Scientist: The target is a phage protein from Collimonas, possibly just one domain of it, and the binder is a 93-residue minibinder.

Target: MADCEYVRQHYGVPACIGRRVVVYGKPAIISADRGHYIGITYDADRPGVIRNAHPTSEVEYLDMGTVRPMTRGQRRYLHWLEVADCFPDWKFGDWVKSSYAREADHA

Starting binder: SKKKSLKELKEVIDKIFKENPDPDLVQDVIDTKQQGLNIKDPEDRANWVIQSAKYAAEDVKNPKAKKLAKKLAKILTRLKAQGVSFDIVLKIQ

In silico complex, binder last:
Amino acid sequence: MADCEYVRQHYGVPACIGRRVVVYGKPAIISADRGHYIGITYDADRPGVIRNAHPTSEVEYLDMGTVRPMTRGQRRYLHWLEVADCFPDWKFGDWVKSSYAREADHA
Amino acid sequence: SKKKSLKELKEVIDKIFKENPDPDLVQDVIDTKQQGLNIKDPEDRANWVIQSAKYAAEDVKNPKAKKLAKKLAKILTRLKAQGVSFDIVLKIQ
């Protein structure tokens, strides 16, 4: 079961992916289920950045919002970091030009 | 000993901040401390600190930072097994 179910049951808070929150005074959105805890993306973060947060440590729960999608460039770069050790003489630009990056965009 | 494990913890944290191999790892350490100090239940506090280090060890892509995050998680797990209060652990800087 996903979507912060443990957090809702254990901490009694309305946590779910897409829930807008304020954490230590900073606005954010829950963007990941971290099991016992929540993953959040601050409004000031780039899309796709996920930070760990404790569900009851200075967290205010608001209405639902929409998790900003990562850009194609962000997705490509993150996938590159996962496979870069297989291409020791390559840079990110080499990866982008290859057919491997095109296939990874849809995986 | 507890004293040796606490010294190892401080050394790893100092290395993370001084070498700063991944700014997100540095921020994770800062946030873990801030939020952990506000958790009242001692078992939840310890679990928060340990699980946050384990997530960092899994999520960080930079090899040097990942090695430091794995070491951090191991030391924190040992400290809990040794019965060290995570109130004390969180005050290490």
């Amino acid at each position: 079961m996903a979507d912060c179910e443990y957090v809702r049951q254990h901490y009694g808070v309305p946590a779910c992916i897409g829930r807008r929150v304020v954490v230590y005074g900073k606005p954010a959105i829950i963007s990941a289920d971290r099991g016992h805890y929540i993953g959040i993306t601050y409004d000031a973060d780039r899309p796709g950045v996920i930070r760990n947060a404790h569900p009851t440590s200075e967290v205010e729960y608001l209405d639902m919002g929409t998790v900003r999608p990562m850009t194609r460039g962000q997705r490509r770069y993150l996938h590159w970091l996962e496979v870069a050790d297989c291409f020791p003489d390559w840079k990110f630009g080499d990866w982008v030009k290859s057919s491997y990056a095109r296939e990874a965009d849809h995986a | 000993s507890k004293k040796k494990s606490l010294k190892e913890l401080k050394e790893v944290i100092d290395k993370i901040f001084k070498e700063n191999p991944d700014p997100d790892l540095v921020q994770d350490v800062i946030d873990t401390k801030q939020q952990g100090l506000n958790i009242k239940d001692p078992e939840d506090r310890a679990n928060w600190v340990i699980q946050s280090a384990k997530y960092a060890a899994e999520d960080v892509k930079n090899p040097k930072a990942k090695k430091l995050a794995k070491k951090l998680a191991k030391i924190l797990t040992r400290l809990k097994a040794q019965g060290v209060s995570f109130d004390i652990v969180l005050k290490i800087q």

Where is the site?

Colleague: It spans the target's strand residues Y37, R51, N52 and A53, loop residues including Y24, R34, H36, R46, H54 and S57, and helical Y11 and L78. The binder meets it mainly with helices 2 and 3. All structures and outcomes here are model predictions, plausible but unverified by measurement.

Scientist: The first step edits the binder with K4M and W48F. Is predicted affinity left intact?

Colleague: It actually increases, making this the current lead. On helix 3, F48 keeps tryptophan's packing against target Y37, N52, A53 and H54, and its backbone hydrogen bond to Y37. The smaller ring may fit more easily, though M4, away from the interface on helix 1, could also contribute.

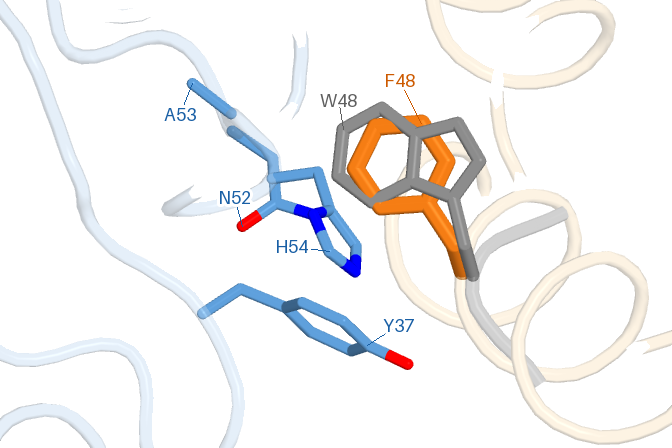
W48F beside target Y37, N52, A53 and H54, with the old side chain gray, the new one orange and target residues blue. These views use one predicted model apiece and draw its polar contacts as dashes; the description keeps to bonds found in a majority of the models.

Scientist: Would you expect Q27S, D28E and F48H to loosen the hold?

Colleague: Yes, greatly, and the model cannot place the binder reliably. In the current lead, Q27 and D28 on helix 2 meet target R51 through packing and a salt bridge. Histidine may be too polar to replace binder F48, but the edits cannot be separated.

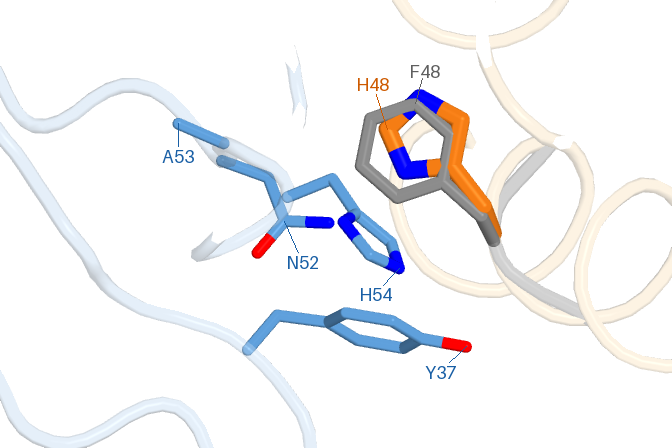
F48H overlaid on the earlier pose, with target Y37, N52, A53 and H54.

Scientist: In the model, do Q27R and Q34L tighten or loosen the complex?

Colleague: They loosen it sharply. Binder R27 still rests against target R51, but now brings positive charges together. Also on helix 2, L34 only grazes target Y24, where glutamine packed. Repulsion and poorer packing probably both count.

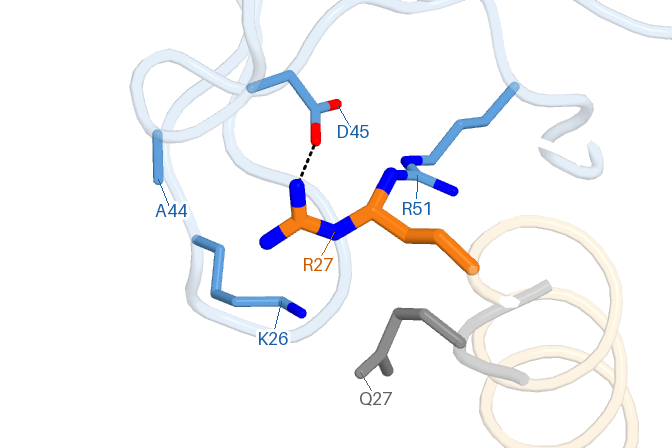
Q27R near target K26, A44, D45 and R51.

Scientist: Does predicted affinity survive D44Y, S52T and P63R?

Colleague: No, it drops steeply, and the pose shifts. Binder D44 on helix 3 hydrogen-bonds to target Y37 and H54, whereas the bulky tyrosine finds no stable partner, which seems the likeliest cause. Binder T52 keeps serine's contacts with target N52, and R63 on helix 4 merely brushes the target.

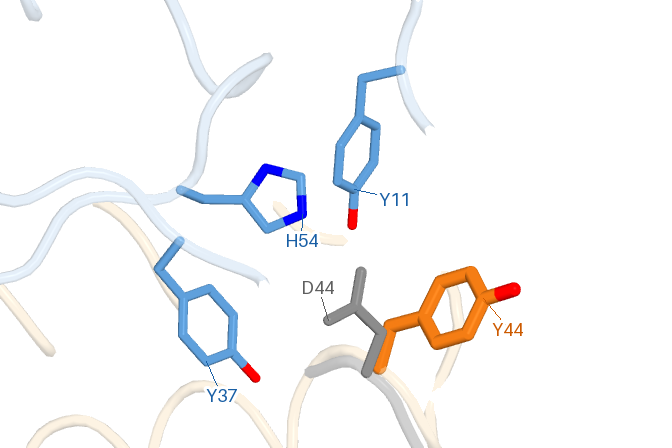
D44Y with target Y11, Y37 and H54.

Scientist: Should Q27A with F48M weaken the modelled hold?

Colleague: Yes, severely, leaving no trustworthy pose. Alanine removes most of the side chain that lay against target R51. Methionine is hydrophobic but flexible, and may not replace a flat ring against target Y37 and H54.

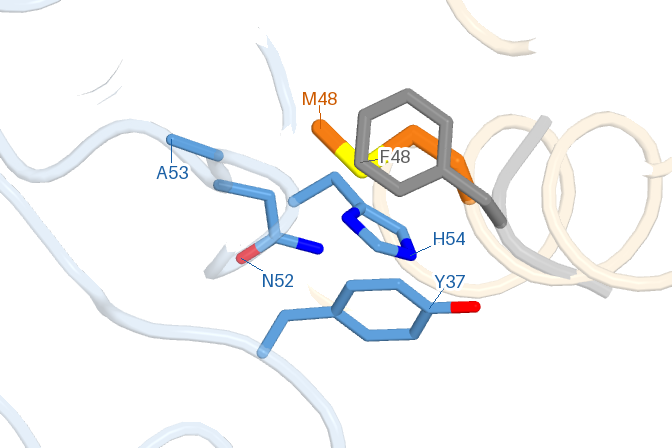
F48M with target Y37, N52, A53 and H54.

Scientist: Do F48I, Y55E and D59W make the computed complex tighter or looser?

Colleague: Much looser, with the binding position uncertain. Besides the ring at binder position 48, this removes helix 3's grip on target R34: Y55's packing and hydrogen bond to its backbone, and D59's salt bridge. Any of these losses could matter.

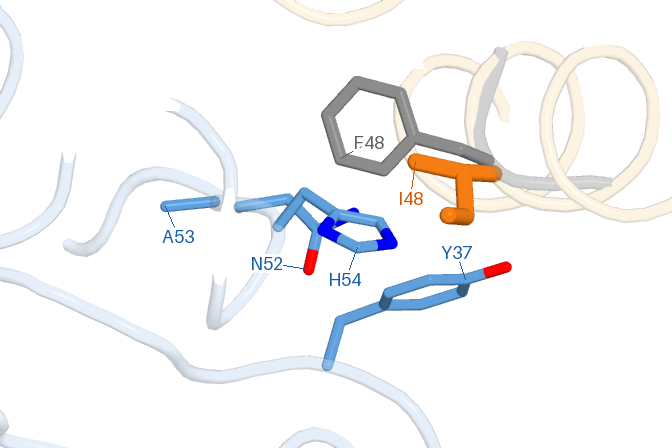
F48I superimposed on the earlier pose, with target Y37, N52, A53 and H54.

Scientist: Do Y55N, N62S and I88V preserve predicted affinity?

Colleague: They raise it, and all three enter the current lead. Binder N55 gives up tyrosine's hydrogen bond to the backbone of target R34, but still packs against R34 and N52 and now hydrogen-bonds to N52. Pairing the amides may help. The binder's loop residue S62 skims target L81, and V88 on helix 5 makes no lasting contact.

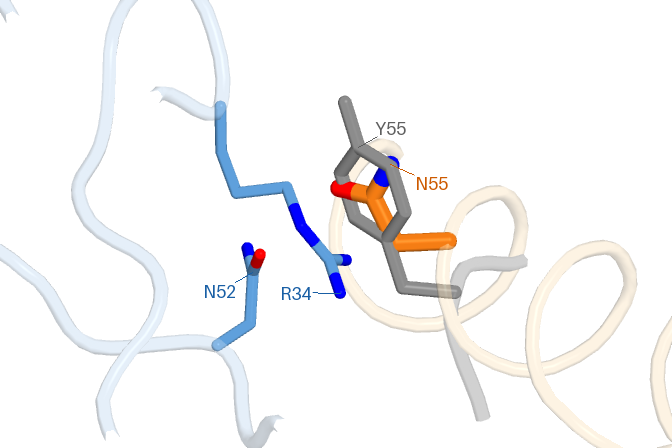
Y55N with target R34 and N52.

Scientist: Would you expect a looser hold from N38D, N47Q and F48Y?

Colleague: Yes, far looser, and no dependable pose emerges. Binder N38 on helix 2 hydrogen-bonds to target Y24, and aspartate can only accept such bonds. Binder N47 on helix 3 just brushes target Y37. Tyrosine's hydroxyl may crowd the space F48 occupies, though that is untested alone.

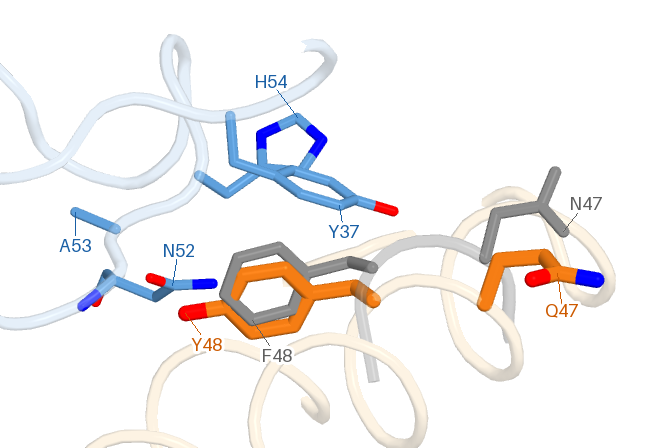
F48Y and N47Q with target Y37, N52, A53 and H54.

Scientist: Which way do D24W, Q27D and D59E move the modelled complex?

Colleague: They loosen it greatly. On helix 2, binder D24 forms salt bridges with target R46 and R51; tryptophan instead leans on target V49. Binder D27 hardly reaches R51, while E59 keeps the bridge to target R34. The lost charge pairing probably hurts, as may binder N38 losing its hydrogen bond to target Y24.

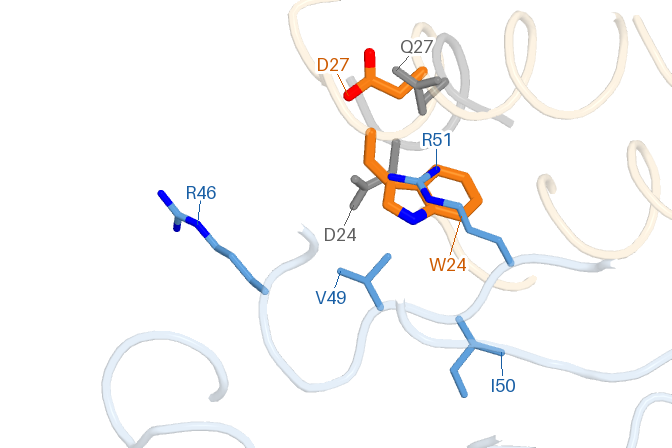
D24W and Q27D with target R46, V49, I50 and R51.

Scientist: Do D24E, Q51S and P63K leave predicted affinity intact?

Colleague: Yes, it is about the same, so the current lead stays. Binder E24 keeps the bridge to target R51, but loses R46 and approaches the negative D45. On helix 3, S51 still touches target Y37 and adds a hydrogen bond to N52, while binder K63 forms a salt bridge with target D85. Gains and losses may cancel.

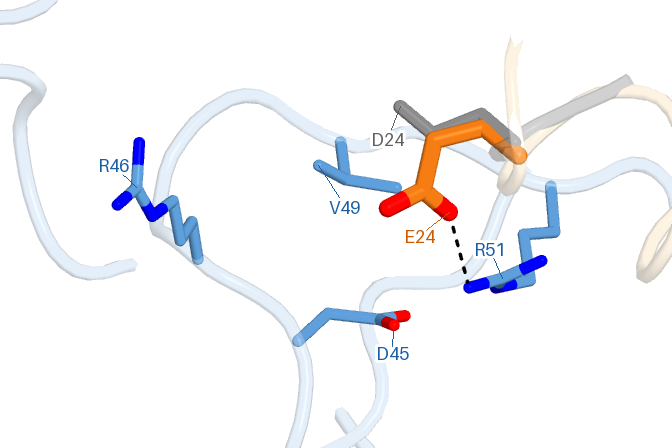
D24E with target D45, R46, V49 and R51.

Scientist: Would F17K, N55Y and S62N be expected to loosen the grip?

Colleague: Yes, it loosens. Restoring binder Y55 regains the bond to target R34's backbone but sacrifices the contacts with N52, and binder D44 loses a hydrogen bond to target Y11. That supports asparagine at 55, although the other edits cloud it: F17K, away from the target, could destabilize helix 1.

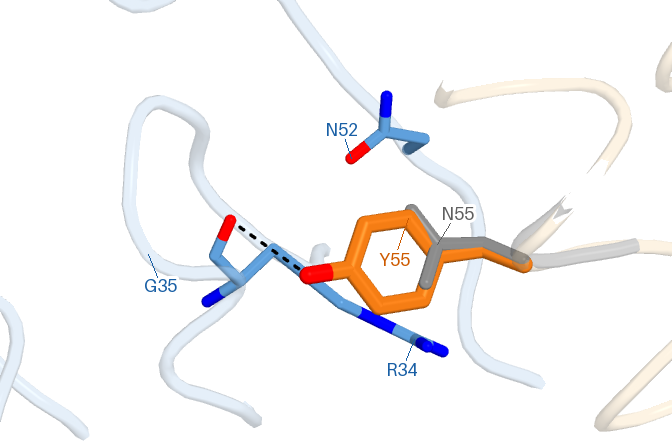
N55Y with target R34, G35 and N52.

Scientist: Is the modelled complex tighter or looser with D24E, Q34E and Q51S?

Colleague: Far looser, and the contacts hardly explain it. Binder E24 bridges target R46 and R51, though near D45, while binder E34 and S51 still pack on target Y24 and Y37. D24E and Q51S were tolerated alongside P63K, so suspicion falls on the new charge at 34 or the absence of that lysine.

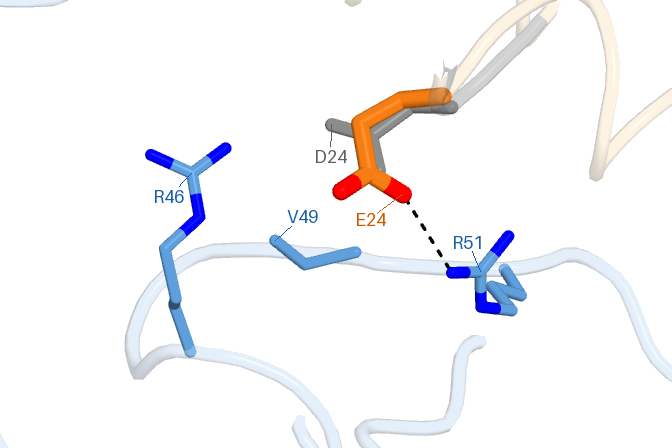
D24E with target R46, V49 and R51.

Scientist: Does computed affinity withstand Q34E, S52E and N55D?

Colleague: No, it plunges, and the placement becomes unreliable. In the current lead, binder Q34 packs on target Y24, while S52 and N55 on helix 3 hydrogen-bond to target N52. Carboxylates are costly to bury and cannot donate hydrogen bonds, which may explain it.

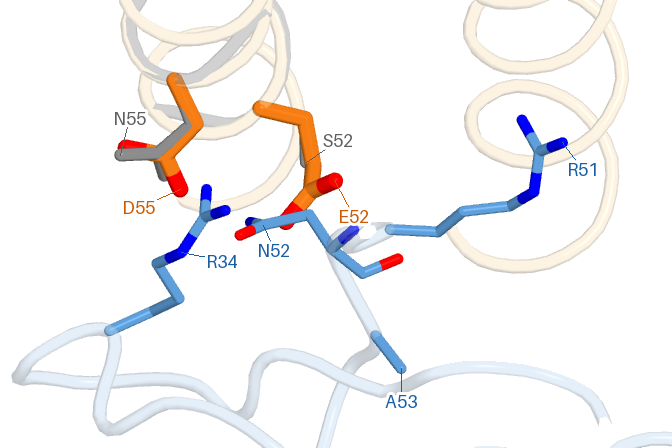
N55D and S52E overlaid on the earlier pose, with target R34, R51, N52 and A53.

Scientist: Would you expect Q35F, I39M and N55G to slacken the hold?

Colleague: Yes, drastically, with no credible pose. Binder Q35 on helix 2 packs against target Y24 and A53 and hydrogen-bonds to the backbone of N52 and H54, bonds a phenyl ring cannot make. The step also replaces loop residue I39, which rests on target H54, and removes binder N55's side chain.

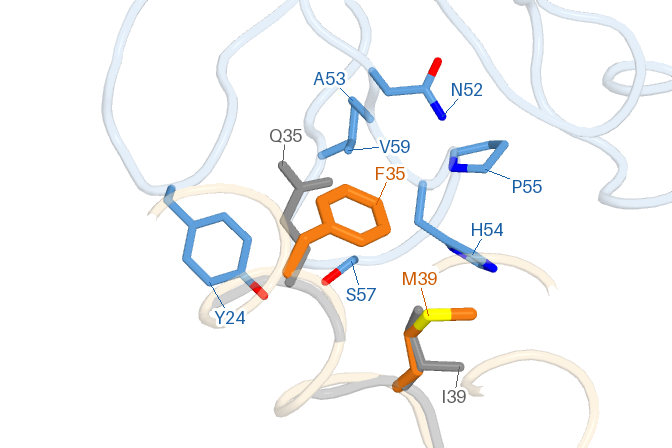
Q35F and I39M set on the earlier pose, with target Y24, N52, A53, H54, P55, S57 and V59.

Scientist: In the model, do Q35L, I39N and K61Y strengthen or weaken the complex?

Colleague: They weaken it greatly, and again the pose is uncertain. Leucine is near glutamine's size but lacks its hydrogen-bonding amide. Asparagine puts a polar group against target H54, and the binder's loop residue K61 had packed on target L78 and E82. The blame may be shared.

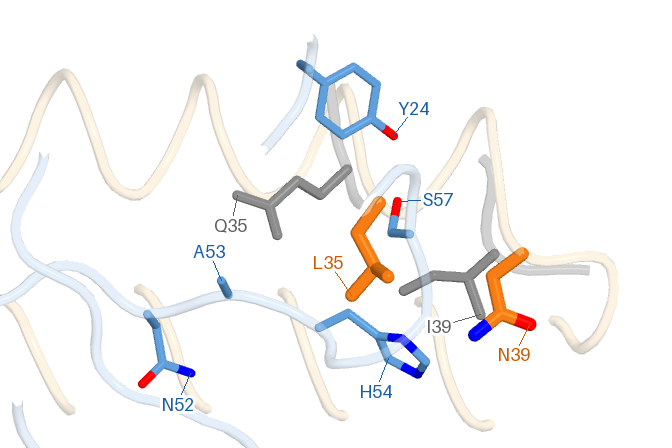
Q35L and I39N placed on the earlier pose, with target Y24, N52, A53, H54 and S57.

Scientist: Is predicted affinity maintained with D24Q and I39L?

Colleague: No, it drops. Neutral binder Q24 touches target V49 and loses the bridges to R46 and R51, again suggesting that the charge matters. Binder L39 still packs on target H54, but nearby binder D44 loses its hydrogen bonds to target Y11 and Y37.

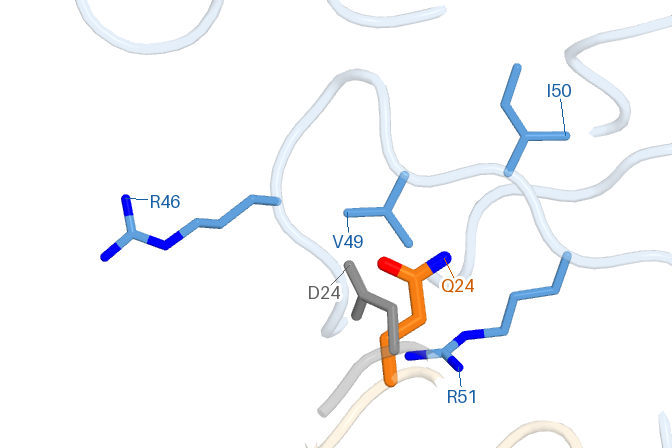
D24Q with target R46, V49, I50 and R51.

Scientist: Should D24T, Q35K and F48Y loosen the predicted hold?

Colleague: Yes, heavily, and the model settles on no convincing pose. Threonine cannot form salt bridges with the target's arginines, lysine puts a charge where binder Q35 meets the target backbone, and tyrosine enlarges the ring beside target Y37. Each is a plausible cause.

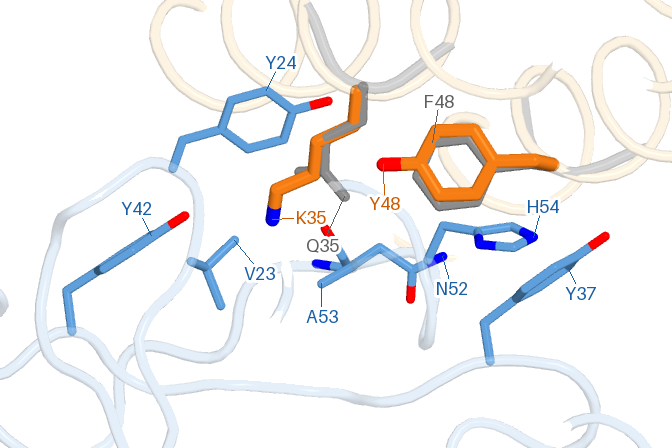
Q35K and F48Y overlaid on the earlier pose, with target V23, Y24, Y37, Y42, N52, A53 and H54.

Scientist: Do K3E, D28S and Q51V tighten or loosen the computed complex?

Colleague: They tighten it, and this becomes the current lead. Binder V51 packs on target Y37 as glutamine did, perhaps offering the ring a better nonpolar surface, and binder N47 gains hydrogen bonds to target H36 and Y37. Binder S28 gives up the salt bridge to target R51, so that bridge seems dispensable. E3 on helix 1 has no stable target contact. No edit can take sole credit.

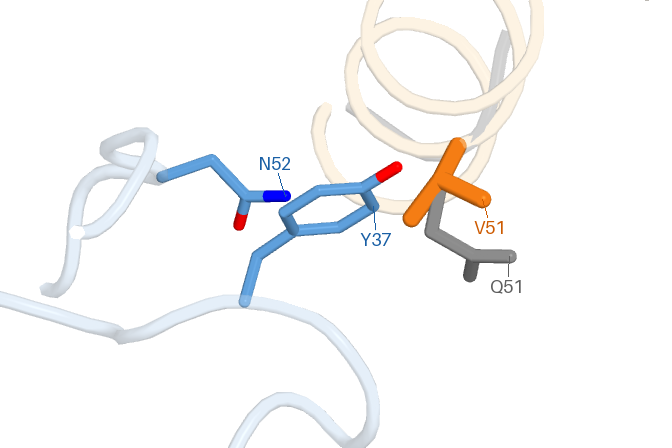
Q51V with target Y37 and N52.

Scientist: Do D24E, Q34L and N38K leave predicted affinity intact?

Colleague: No, it falls. Binder E24 keeps the bridge to target R51, but L34 loses touch with target Y24, and K38 packs on that ring without asparagine's hydrogen bond. Binder D44 and N47 also lose bonds to target Y11 and H36. The weakened hold on Y24 is a likely contributor.

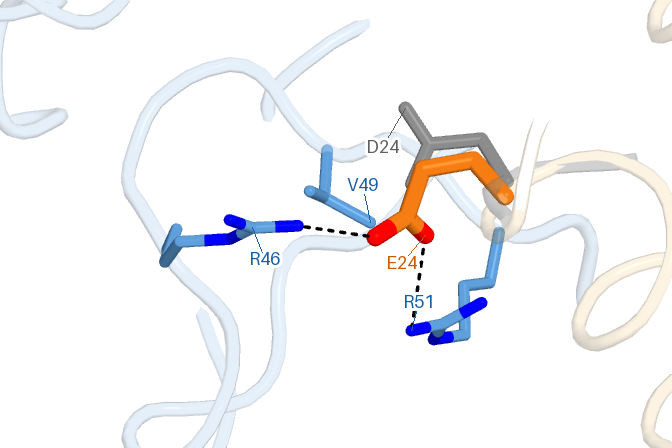
D24E with target R46, V49 and R51, the old binder overlaid on the new pose.

Scientist: Which design is best overall?

Colleague: The one carrying K3E, K4M, D28S, W48F, Q51V, Y55N, N62S and I88V. It is predicted to bind far better than the start, with a confidently modelled interface.

Final binder: SKEMSLKELKEVIDKIFKENPDPDLVQSVIDTKQQGLNIKDPEDRANFVIVSAKNAAEDVKSPKAKKLAKKLAKILTRLKAQGVSFDVVLKIQ

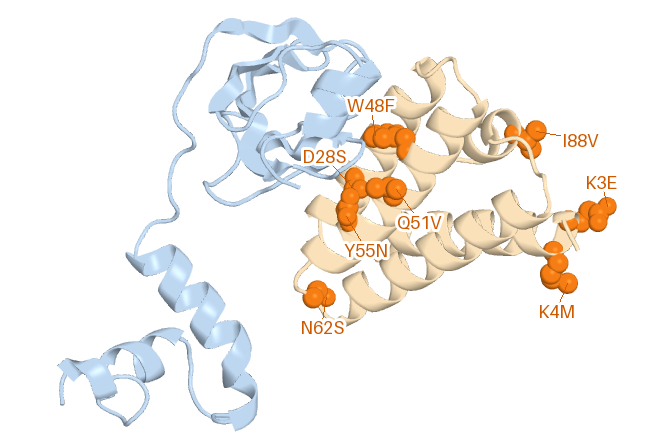
The whole final complex, with the target pale blue, the binder pale orange and side chains that differ from the start as orange spheres.

Scientist: So what does this target want from a binder?

Colleague: On helix 3, the predictions favor phenylalanine at 48 against target Y37, A53 and H54, with valine at 51 beside it. Around them they favor short polar side chains: D44 bonding to target Y11, Y37 and H54, N47 to H36 and Y37, N55 to N52, and D59 pairing with R34.

On helix 2, they favor an acid at 24 for target R51, Q35 to bond with the target backbone, and neutral amides at 34 and 38 against target Y24. The following loop supplies a hydrophobic residue, I39, for target H54.

Since edits came in groups, the cautions are inferences. The predictions argue against a positive charge facing target R51, losing the acid at binder position 24, bulk at 44, replacing the amides at 34, 35 or 38, adding acids beside target N52, and putting histidine, tyrosine, methionine or isoleucine at 48.